The target is the omega subunit of DNA-directed RNA polymerase from Campylobacterales, or possibly one domain of it. The site on it combines helical surface with loops, including a stretch near the C-terminus that offers both hydrophobic side chains and exposed backbone.

Target sequence: MERLEERISRALKQVDNDRYVLAIAVGQRADELSKGAKPLLSQNTQKMKYTDIAIDEIASGLLKINGFTDKK

The binder is an antibody Fv, which starts as: VH: QVQLVQSGAEVKKPGSSVKVSCKASGGTFSKYVFSWVRQAPGQGLEYLGWIKVISDLTKYNEKFKGRVTITADKSTSTAYMELSSLRSEDTAVYYCARGERLRYYPFYPFEYWGQGTMVTVSS VL: DVVMTQSPLSLPVTLGQPASISCRSSQSLESQVSYGSLYWFQQRPGQSPRRLIYKISELDSGVPDRFSGSGSGTDFTLKISRVEAEDVGVYYCMQDLFSPYTFGQGTKLEIK

The two are predicted to dock like this:
């Protein structure tokens, strides 16, 4: 089982090591999951916290993080 | 001014490997993401993966698990895609494509496309 | 994988008339972390694909304004207000919110 620190390190690479972007992305994705969005992980997620699901989705590159600059 | 020039057509035997090159001009090579897509004859487009040149971070379509390797050479401004253990169903035109300059989020891929490289796999 | 389903697959159109192409995703493309993950590409006969529209509705440079994109959730549309001879080709939608990126099967636009 991969440690939380290692999971976060992999997730950071997906956002160019920007901890602020990662924190927002995890929160927003967890919110989507809590509202019924389907988890992207192949494992059973019924017992996982939404934030842990979001971290692992981002760390595995399963969704694109591409929305924190304002409009264009 | 932006140009992606790919290597020439290849004929390969099953079980071998092919490495397609994509030489980029226009802009600073390390500031881009390069993606690879293929198109079998008479069929649609299929994504293979990408590389973020500055960090060598790659992402692959899991369908090709372990068979696709995407690399970049900053000194020659060239991206590469290597497909191993070739099968007849890998016969396709292989395209490289470049996204917008990575100066901030958001990033949108496939802004510019190479001319394509035909790879034919036959016994 | 997210399946992108285009309709129609073949679209004969009279010159000067409008054309509409539908793209439906198997999962919602609404996202708080990646807005506008829907694209349209045009591939003219014998050519490489060309990006027409990104961010659902933003036209790429050099794309005529007779092209427009719209949609949300799972349902997206490309419209051509008045088809011209140069519009012949195959049109693909694509999503890049979820890995892997996936394309629709294509819509062949022909002049009848």
């Amino acid at each position: 089982m991969e440690r939380l620190e290692e999971r976060i390190s992999r997730a950071l690479k997906q956002v160019d090591n920007d901890r602020y972007v990662l924190a927002i992305a995890v929160g927003q994705r967890a919110d989507e999951l809590s509202k019924g969005a389907k988890p992207l992980l192949s494992q059973n997620t019924q017992k996982m916290k939404y934030t842990d699901i979001a971290i692992d989705e981002i760390a595995s590159g399963l969704l694109k993080i591409n929305g924190f600059t304002d409009k264009k | 001014q932006v140009q992606l020039v790919q290597s020439g057509a290849e004929v390969k035997k099953p079980g071998s490997s092919v490495k397609v090159s994509c030489k980029a001009s226009g802009g600073t090579f390390s500031k881009y993401v390069f993606s690879w897509v293929r198109q079998a004859p008479g069929q649609g487009l299929e994504y293979l993966g990408w590389i973020k040149v500055i960090s060598d971070l790659t992402k692959y379509n899991e369908k090709f698990k372990g068979r696709v390797t995407i690399t970049a050479d900053k000194s020659t401004s060239t991206a590469y895609m290597e497909l191993s253990s070739l099968r007849s169903e890998d016969t396709a035109v292989y395209y490289c494509a470049r996204g917008e300059r990575l100066r901030y989020y958001p990033f949108y891929p496939f802004e510019y496309w190479g001319q394509g490289t035909m790879v034919t796999v036959s016994s | 994988d997210v399946v992108m389903t285009q309709s129609p697959l073949s679209l004969p159109v009279t010159l000067g008339q409008p054309a509409s192409i539908s793209c439906r995703s198997s999962q919602s493309l609404e996202s708080q972390v990646s807005y506008g993950s829907l694209y349209w590409f045009q591939q003219r006969p014998g050519q490489s694909p060309r990006r027409l529209i990104y961010k659902i509705s933003e036209l790429d440079s050099g794309v005529p304004d007779r092209f427009s994109g719209s949609g949300s959730g799972t349902d997206f549309t490309l419209k051509i207000s008045r088809v011209e001879a140069e519009d012949v080709g195959v049109y693909y939608c694509m999503q890049d919110l979820f890995s892997p990126y996936t394309f629709g099967q294509g819509t062949k636009l022909e002049i009848k």

Every structure and binding outcome here is computed, and none of these antibodies has been made or assayed. Binder residues carry the label HC (heavy chain) or LC (light chain), and unlabelled residues belong to the target. Numbering is sequential along each chain shown.

In the starting model, CDR-H3, CDR-L1 and CDR-L3 gather around the target loop from L62 to F68. CDR-L1 also reaches the helix bearing A25, Q28, D31 and E32, while CDR-H2 meets D16 and S60. Each trial is made on, and compared with, the best design so far, called the template.

The first trial, LC V33→L, is predicted to be tolerated, with no real change in binding. Valine lies against A25, Q28, I65 and F68, whereas the longer leucine touches A25, R29 and L63 and extends its backbone pairing from N66 to G67. HC Y105 loses a hydrogen bond to the V15 backbone. Gains and losses appear to cancel, and the template keeps valine.

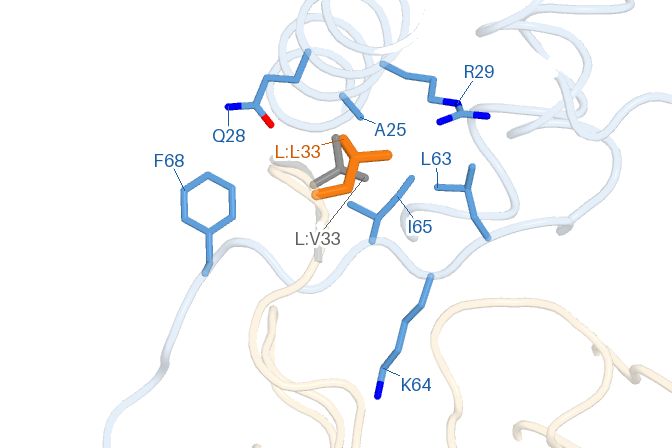
LC V33→L, with the old side chain gray, the new one orange, and target residues including A25, R29, L63 and I65 blue. Only one of the repeated predictions is pictured each time, with dashes for its possible hydrogen bonds; some don't hold up in repeat predictions, and the text doesn't count them.

With HC F107→S and HC Y108→W together, predicted binding is weaker. In the template's CDR-H3, HC F107 rests on K64 and hydrogen-bonds through its backbone to K64 and N66, while HC Y108 only grazes them. The edited antibody cannot be placed reliably, so its contacts are unknown and neither edit can be blamed alone. Both are dropped.

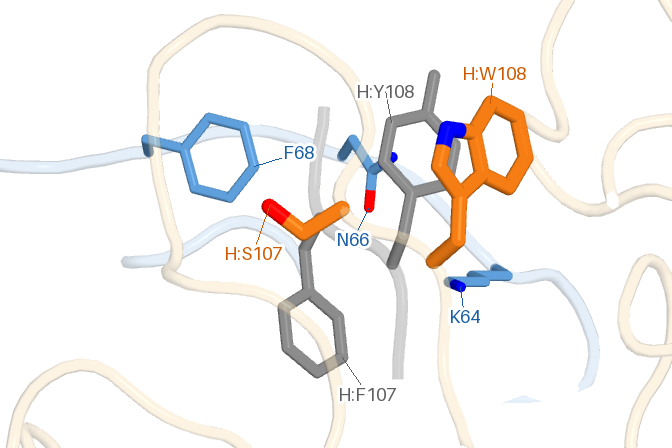
HC F107→S and HC Y108→W beside target K64, N66 and F68.

Predicted affinity rises with HC Y104→R. The tyrosine at this CDR-H3 position has no lasting contact with the target, but arginine forms a salt bridge with D18. Pairing a long, positive side chain with a nearby carboxylate plausibly explains the gain, although other contacts shift too: LC Q32 gains backbone pairing with T69, and HC Y105 loses its bond to V15. This design becomes the template.

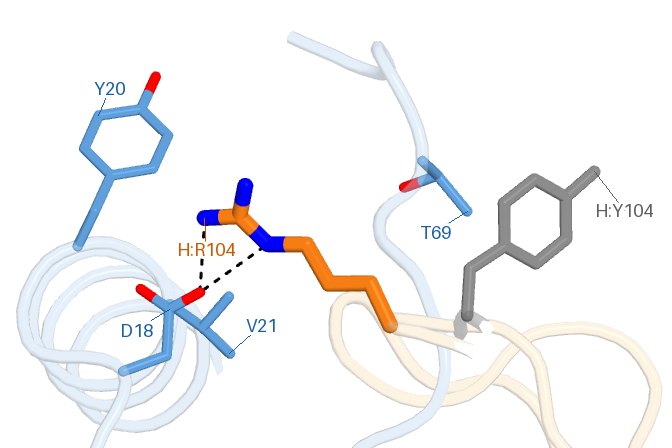
HC Y104→R with target D18, Y20 and V21.

Combining HC F107→N with LC S34→L is predicted to be very damaging. Both original residues lie against K64, and LC S34, in CDR-L1, also pairs its backbone with G67. No dependable model of the new complex emerges. Losing the ring, enlarging the serine, or both could be responsible, and the template is unchanged.

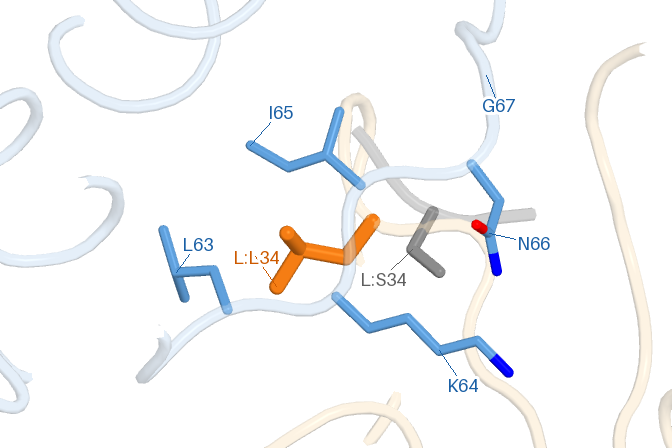
LC S34→L, one edit of the pair, near target K64, N66 and G67.

LC S34→R on its own makes predicted affinity fall sharply. The small serine sits close to K64 and G67, while the arginine variant has no trustworthy placement. Because this edit stands alone, it shows that the position is sensitive, perhaps because there is little room beside the target loop. Serine stays.

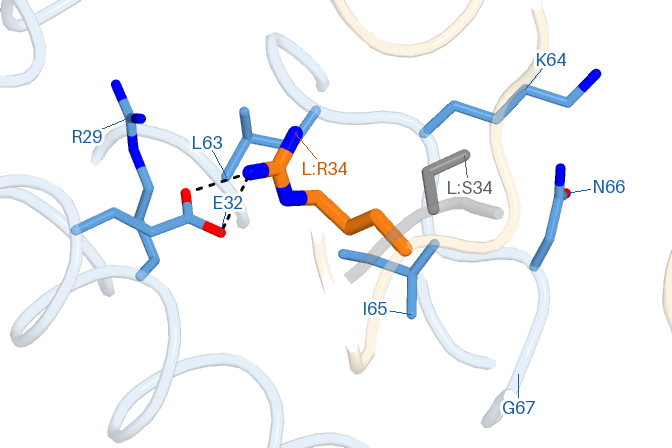
LC S34→R among target R29, E32, K64 and G67.

HC F107→Y is predicted to be advantageous. Tyrosine preserves the aromatic ring and the backbone hydrogen bonds to K64 and N66, though packing against K64 is absent in this model. LC V33 picks up contact with Q28, while CDR-L1 loses backbone bonds to G67 and T69. The added hydroxyl has no evident target partner, so the contacts do not explain the gain. Tyrosine joins HC R104 in the template.

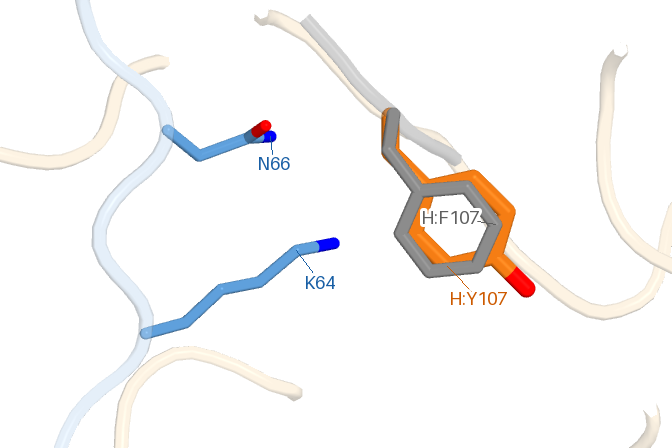
HC F107→Y next to target K64 and N66.

The LC S34→W variant is expected to be a far weaker binder and is set aside. Serine touches N66 in the current template, and with tryptophan the antibody finds no convincing position. Leucine, arginine and tryptophan differ in chemistry but are all much larger than serine, which suggests crowding, although leucine was only tried alongside another edit.

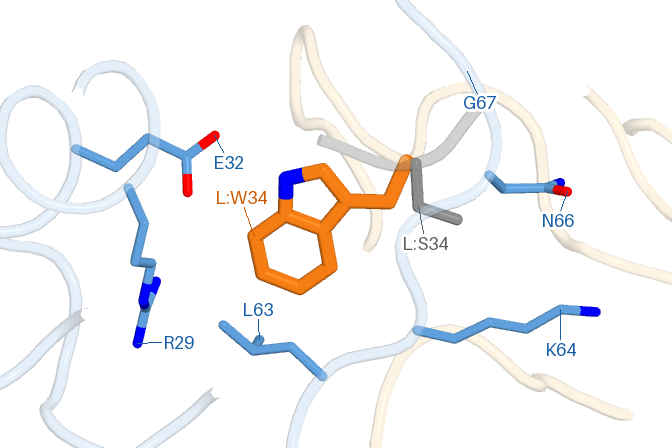
LC S34→W with target R29, E32, L63 and N66.

When HC P106→I is paired with LC Y35→K, predicted binding is much stronger. Proline touches T69, whereas isoleucine settles against N66; the new lysine contacts G67 as tyrosine did. Further away, HC K52 gains a hydrogen bond to the Q14 backbone, HC L57 meets K13, and the HC Y105 backbone bonds to D16, while LC V33 leaves A25 and Q28. Removing proline's backbone constraint may let the heavy chain seat better, but the effects of the two edits cannot be separated. Both enter the template.

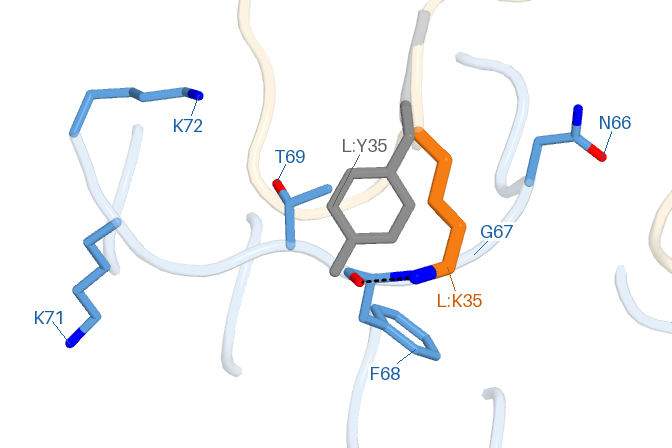
LC Y35→K, one edit of the pair, near target G67, T69 and K71.

Predicted affinity falls with HC K59→L plus LC V33→Y. In CDR-H2, leucine trades the lysine's hydrogen bond to the S60 backbone for contact with G61. Tyrosine keeps valine's partners and adds R29 and E32, including a hydrogen bond to E32. However, LC S31 loses its bond to E32, and LC Q32 its bonds to D31 and E32. The large ring may gain contacts at its neighbours' expense, though the leucine could also contribute. Neither edit is kept.

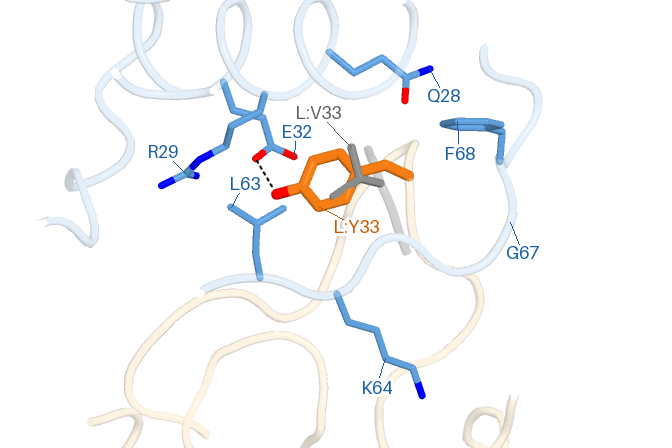
LC V33→Y, one edit of the pair, among target R29, E32, L63 and F68.

LC S31→H, in CDR-L1, is predicted to be strongly damaging. Serine hydrogen-bonds to E32 and, through its backbone, to T69. Histidine still bonds to E32 and adds packing against E32 and L63, but the T69 link disappears. A small side chain may be what lets this loop reach the helix and T69 at once, and the template retains serine.

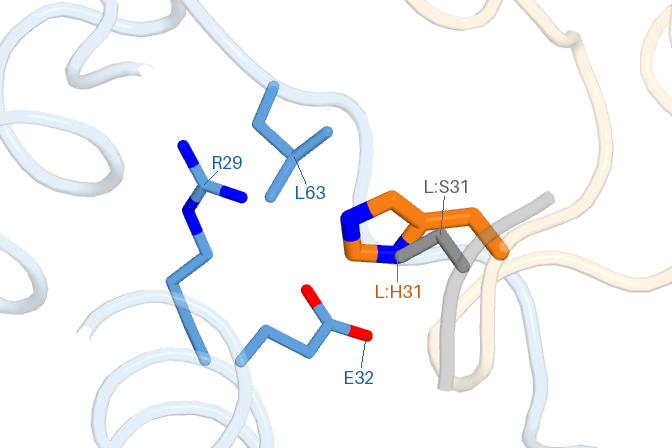
LC S31→H beside target R29, E32 and L63.

HC K59→S leaves predicted binding about level. The shorter serine gives up the hydrogen bond to the S60 backbone and makes no persistent contact of its own, while LC Q32 gains a bond to Q28. The lysine's bond may be worth little, as is common when water can take a polar partner's place. The template stays as it is.

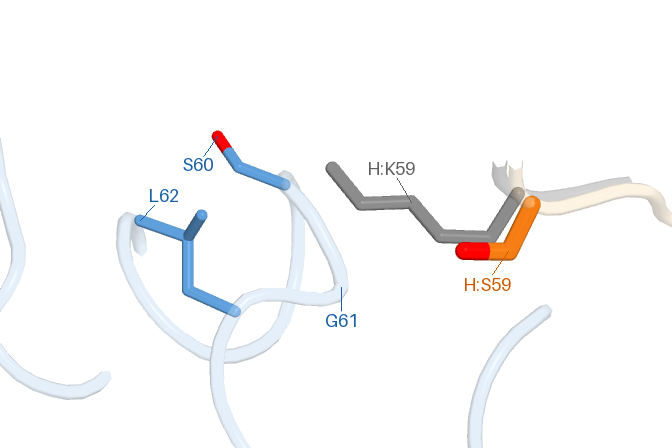
HC K59→S with target S60, G61 and L62.

LC D96→E, in CDR-L3, is expected to give a weaker binder. Either acid lies against K64 and forms a salt bridge with it. With glutamate, though, HC Y107 loses its backbone bond to N66, and LC L97 and LC F98 lose contact with L63. The extra methylene seems to preserve the charge pair while displacing its surroundings, so aspartate is kept.

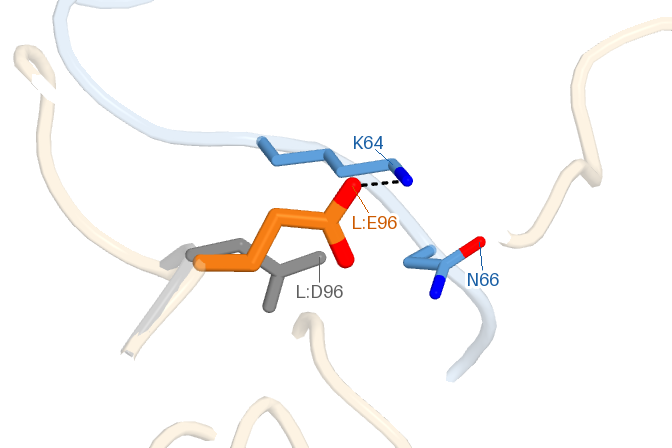
LC D96→E next to target K64 and N66.

HC Y105→F is predicted to be tolerated, without a gain that would change the template. Phenylalanine still covers V15, V21, I65 and N66 and keeps the backbone hydrogen bond to D16, giving up only G67. The tyrosine hydroxyl therefore appears dispensable on this largely hydrophobic patch.

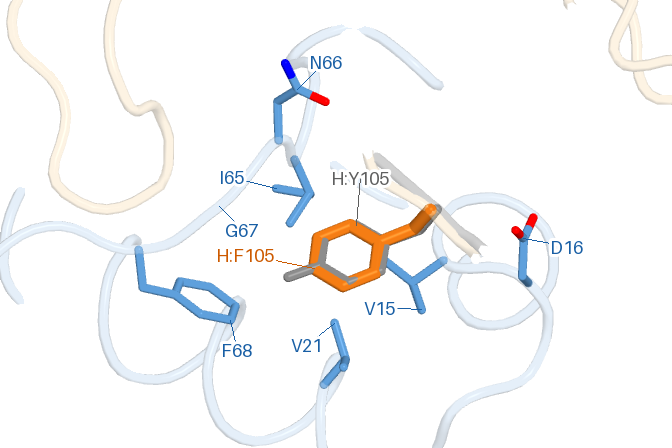
HC Y105→F among target V15, D16, V21 and I65.

Predicted affinity holds roughly steady with HC K59→G. Removing the side chain removes the bond to the S60 backbone, and nothing replaces it. Together with the serine result, this suggests that the position contributes little. Lysine remains in the template.

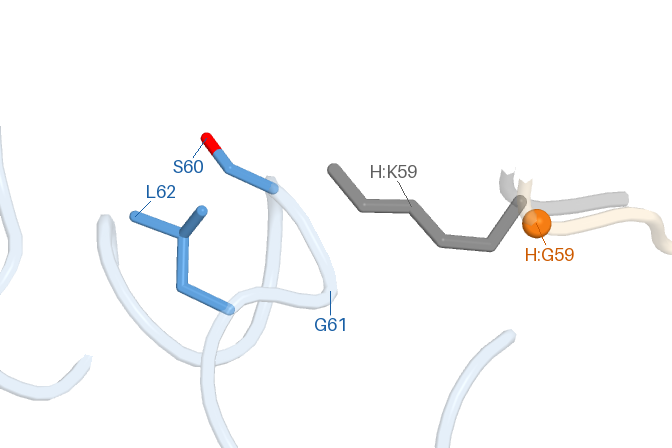
HC K59→G near target S60, G61 and L62.

The HC Y105→H variant is expected to bind about as well as the template, which is retained. The smaller, more polar ring no longer reaches N66 or G67, but it holds V15, V21 and I65 along with the backbone bond to D16. These shared contacts are probably the ones that matter most here.

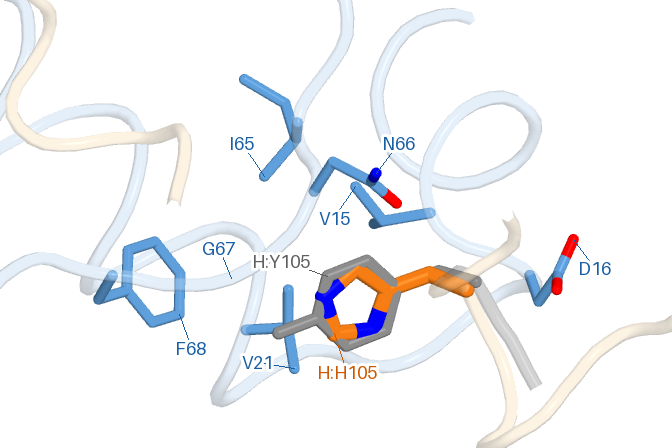
HC Y105→H with target V15, D16, V21 and I65.

Making HC Y107→K together with LC L97→Y leaves predicted binding far weaker. Lysine keeps the backbone bonds to K64 and N66 but loses the ring's packing on K64, and it brings a positive charge near that target lysine. The new tyrosine, like leucine, touches L63 and pairs with the K64 backbone. Although LC Y39 gains a bond to K64, HC K52 loses Q14, LC S31 loses E32 and LC V33 loses L63. Charge repulsion and added bulk are both possible causes, and both edits are discarded.

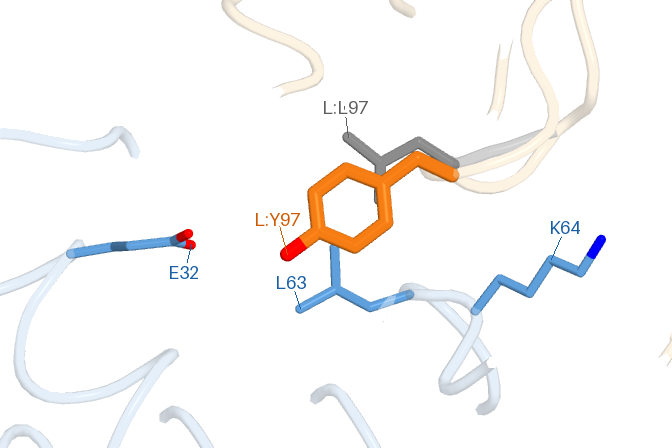
LC L97→Y, one edit of the pair, beside target E32, L63 and K64.

HC Y107→F with LC V33→A is predicted to be highly damaging. Phenylalanine makes the same contacts as tyrosine, while alanine holds I65 and F68 but falls short of L63. Across the interface, HC K52 lets go of Q14 and D16, and HC L57 of K13. The earlier preference for tyrosine suggests that reverting it costs something, and thinner hydrophobic packing may add to that, but the shares are unknown. The template takes neither edit.

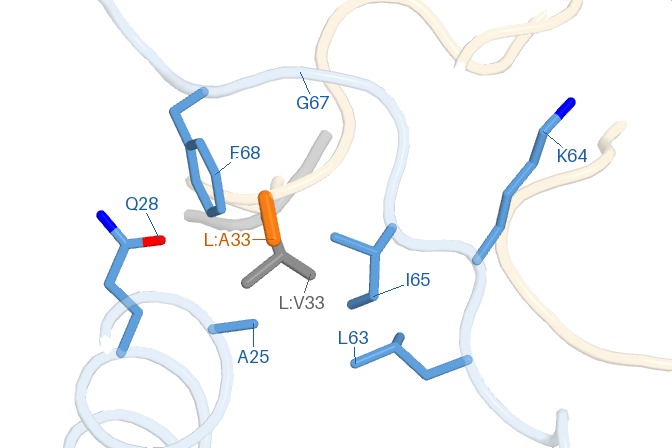
LC V33→A, one edit of the pair, among target L63, I65 and F68.

With HC Y105→D, predicted affinity falls steeply. Of the tyrosine's partners, aspartate retains only V21, losing the rest of the patch and the backbone bond to D16. CDR-L1 also loses its backbone bonds to T69. A short, charged side chain is probably costly to bury here and may be repelled by D16, so tyrosine stays.

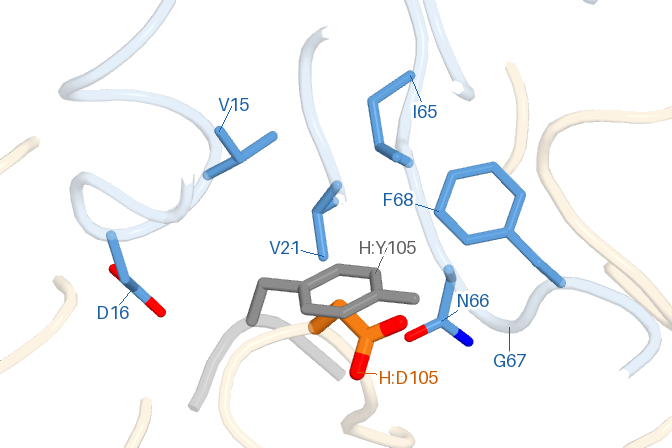
HC Y105→D near target V15, D16, V21 and I65.

The best design overall carries HC Y104→R, HC P106→I, HC F107→Y and LC Y35→K. It is expected to be a much stronger binder than the starting antibody, and its interface is modelled with confidence.

Its sequence is: VH: QVQLVQSGAEVKKPGSSVKVSCKASGGTFSKYVFSWVRQAPGQGLEYLGWIKVISDLTKYNEKFKGRVTITADKSTSTAYMELSSLRSEDTAVYYCARGERLRRYIYYPFEYWGQGTMVTVSS VL: DVVMTQSPLSLPVTLGQPASISCRSSQSLESQVSKGSLYWFQQRPGQSPRRLIYKISELDSGVPDRFSGSGSGTDFTLKISRVEAEDVGVYYCMQDLFSPYTFGQGTKLEIK

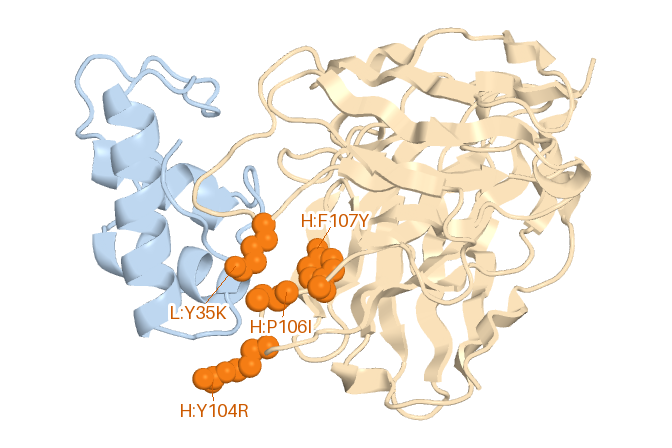
The whole final complex, with the target pale blue, the binder pale orange, and side chains that differ from the start as orange spheres.

The predictions favor a binder that grips the target loop from L62 to T69 through backbone hydrogen bonds, supported by side chains of suitable size. Around K64, they prefer aspartate to glutamate at LC 96 and tyrosine to phenylalanine at HC 107. LC 33 suits a medium aliphatic residue, valine or leucine, while LC S31 and LC Q32 supply polar contacts to the acidic helix surface at D31 and E32. HC 105 needs a ring over V15, V21 and I65, with tyrosine, phenylalanine and histidine serving about equally.

Isoleucine at HC 106 and lysine at LC 35 are favored as a pair. Positive side chains suit the region around D16 and D18: HC K52 and HC R101 form salt bridges with D16 in the final model, and arginine is favored at HC 104, although its bridge to D18 is not among that model's contacts. HC 59 can lose its side chain at little predicted cost.

The predictions argue against bulk at LC 31 or LC 34 and against aspartate at HC 105. Paired edits also advise caution about removing the ring at HC 107 or placing alanine or tyrosine at LC 33. On this target, an edit that keeps or adds contacts of its own can still lower predicted affinity, apparently by disturbing those of its neighbours.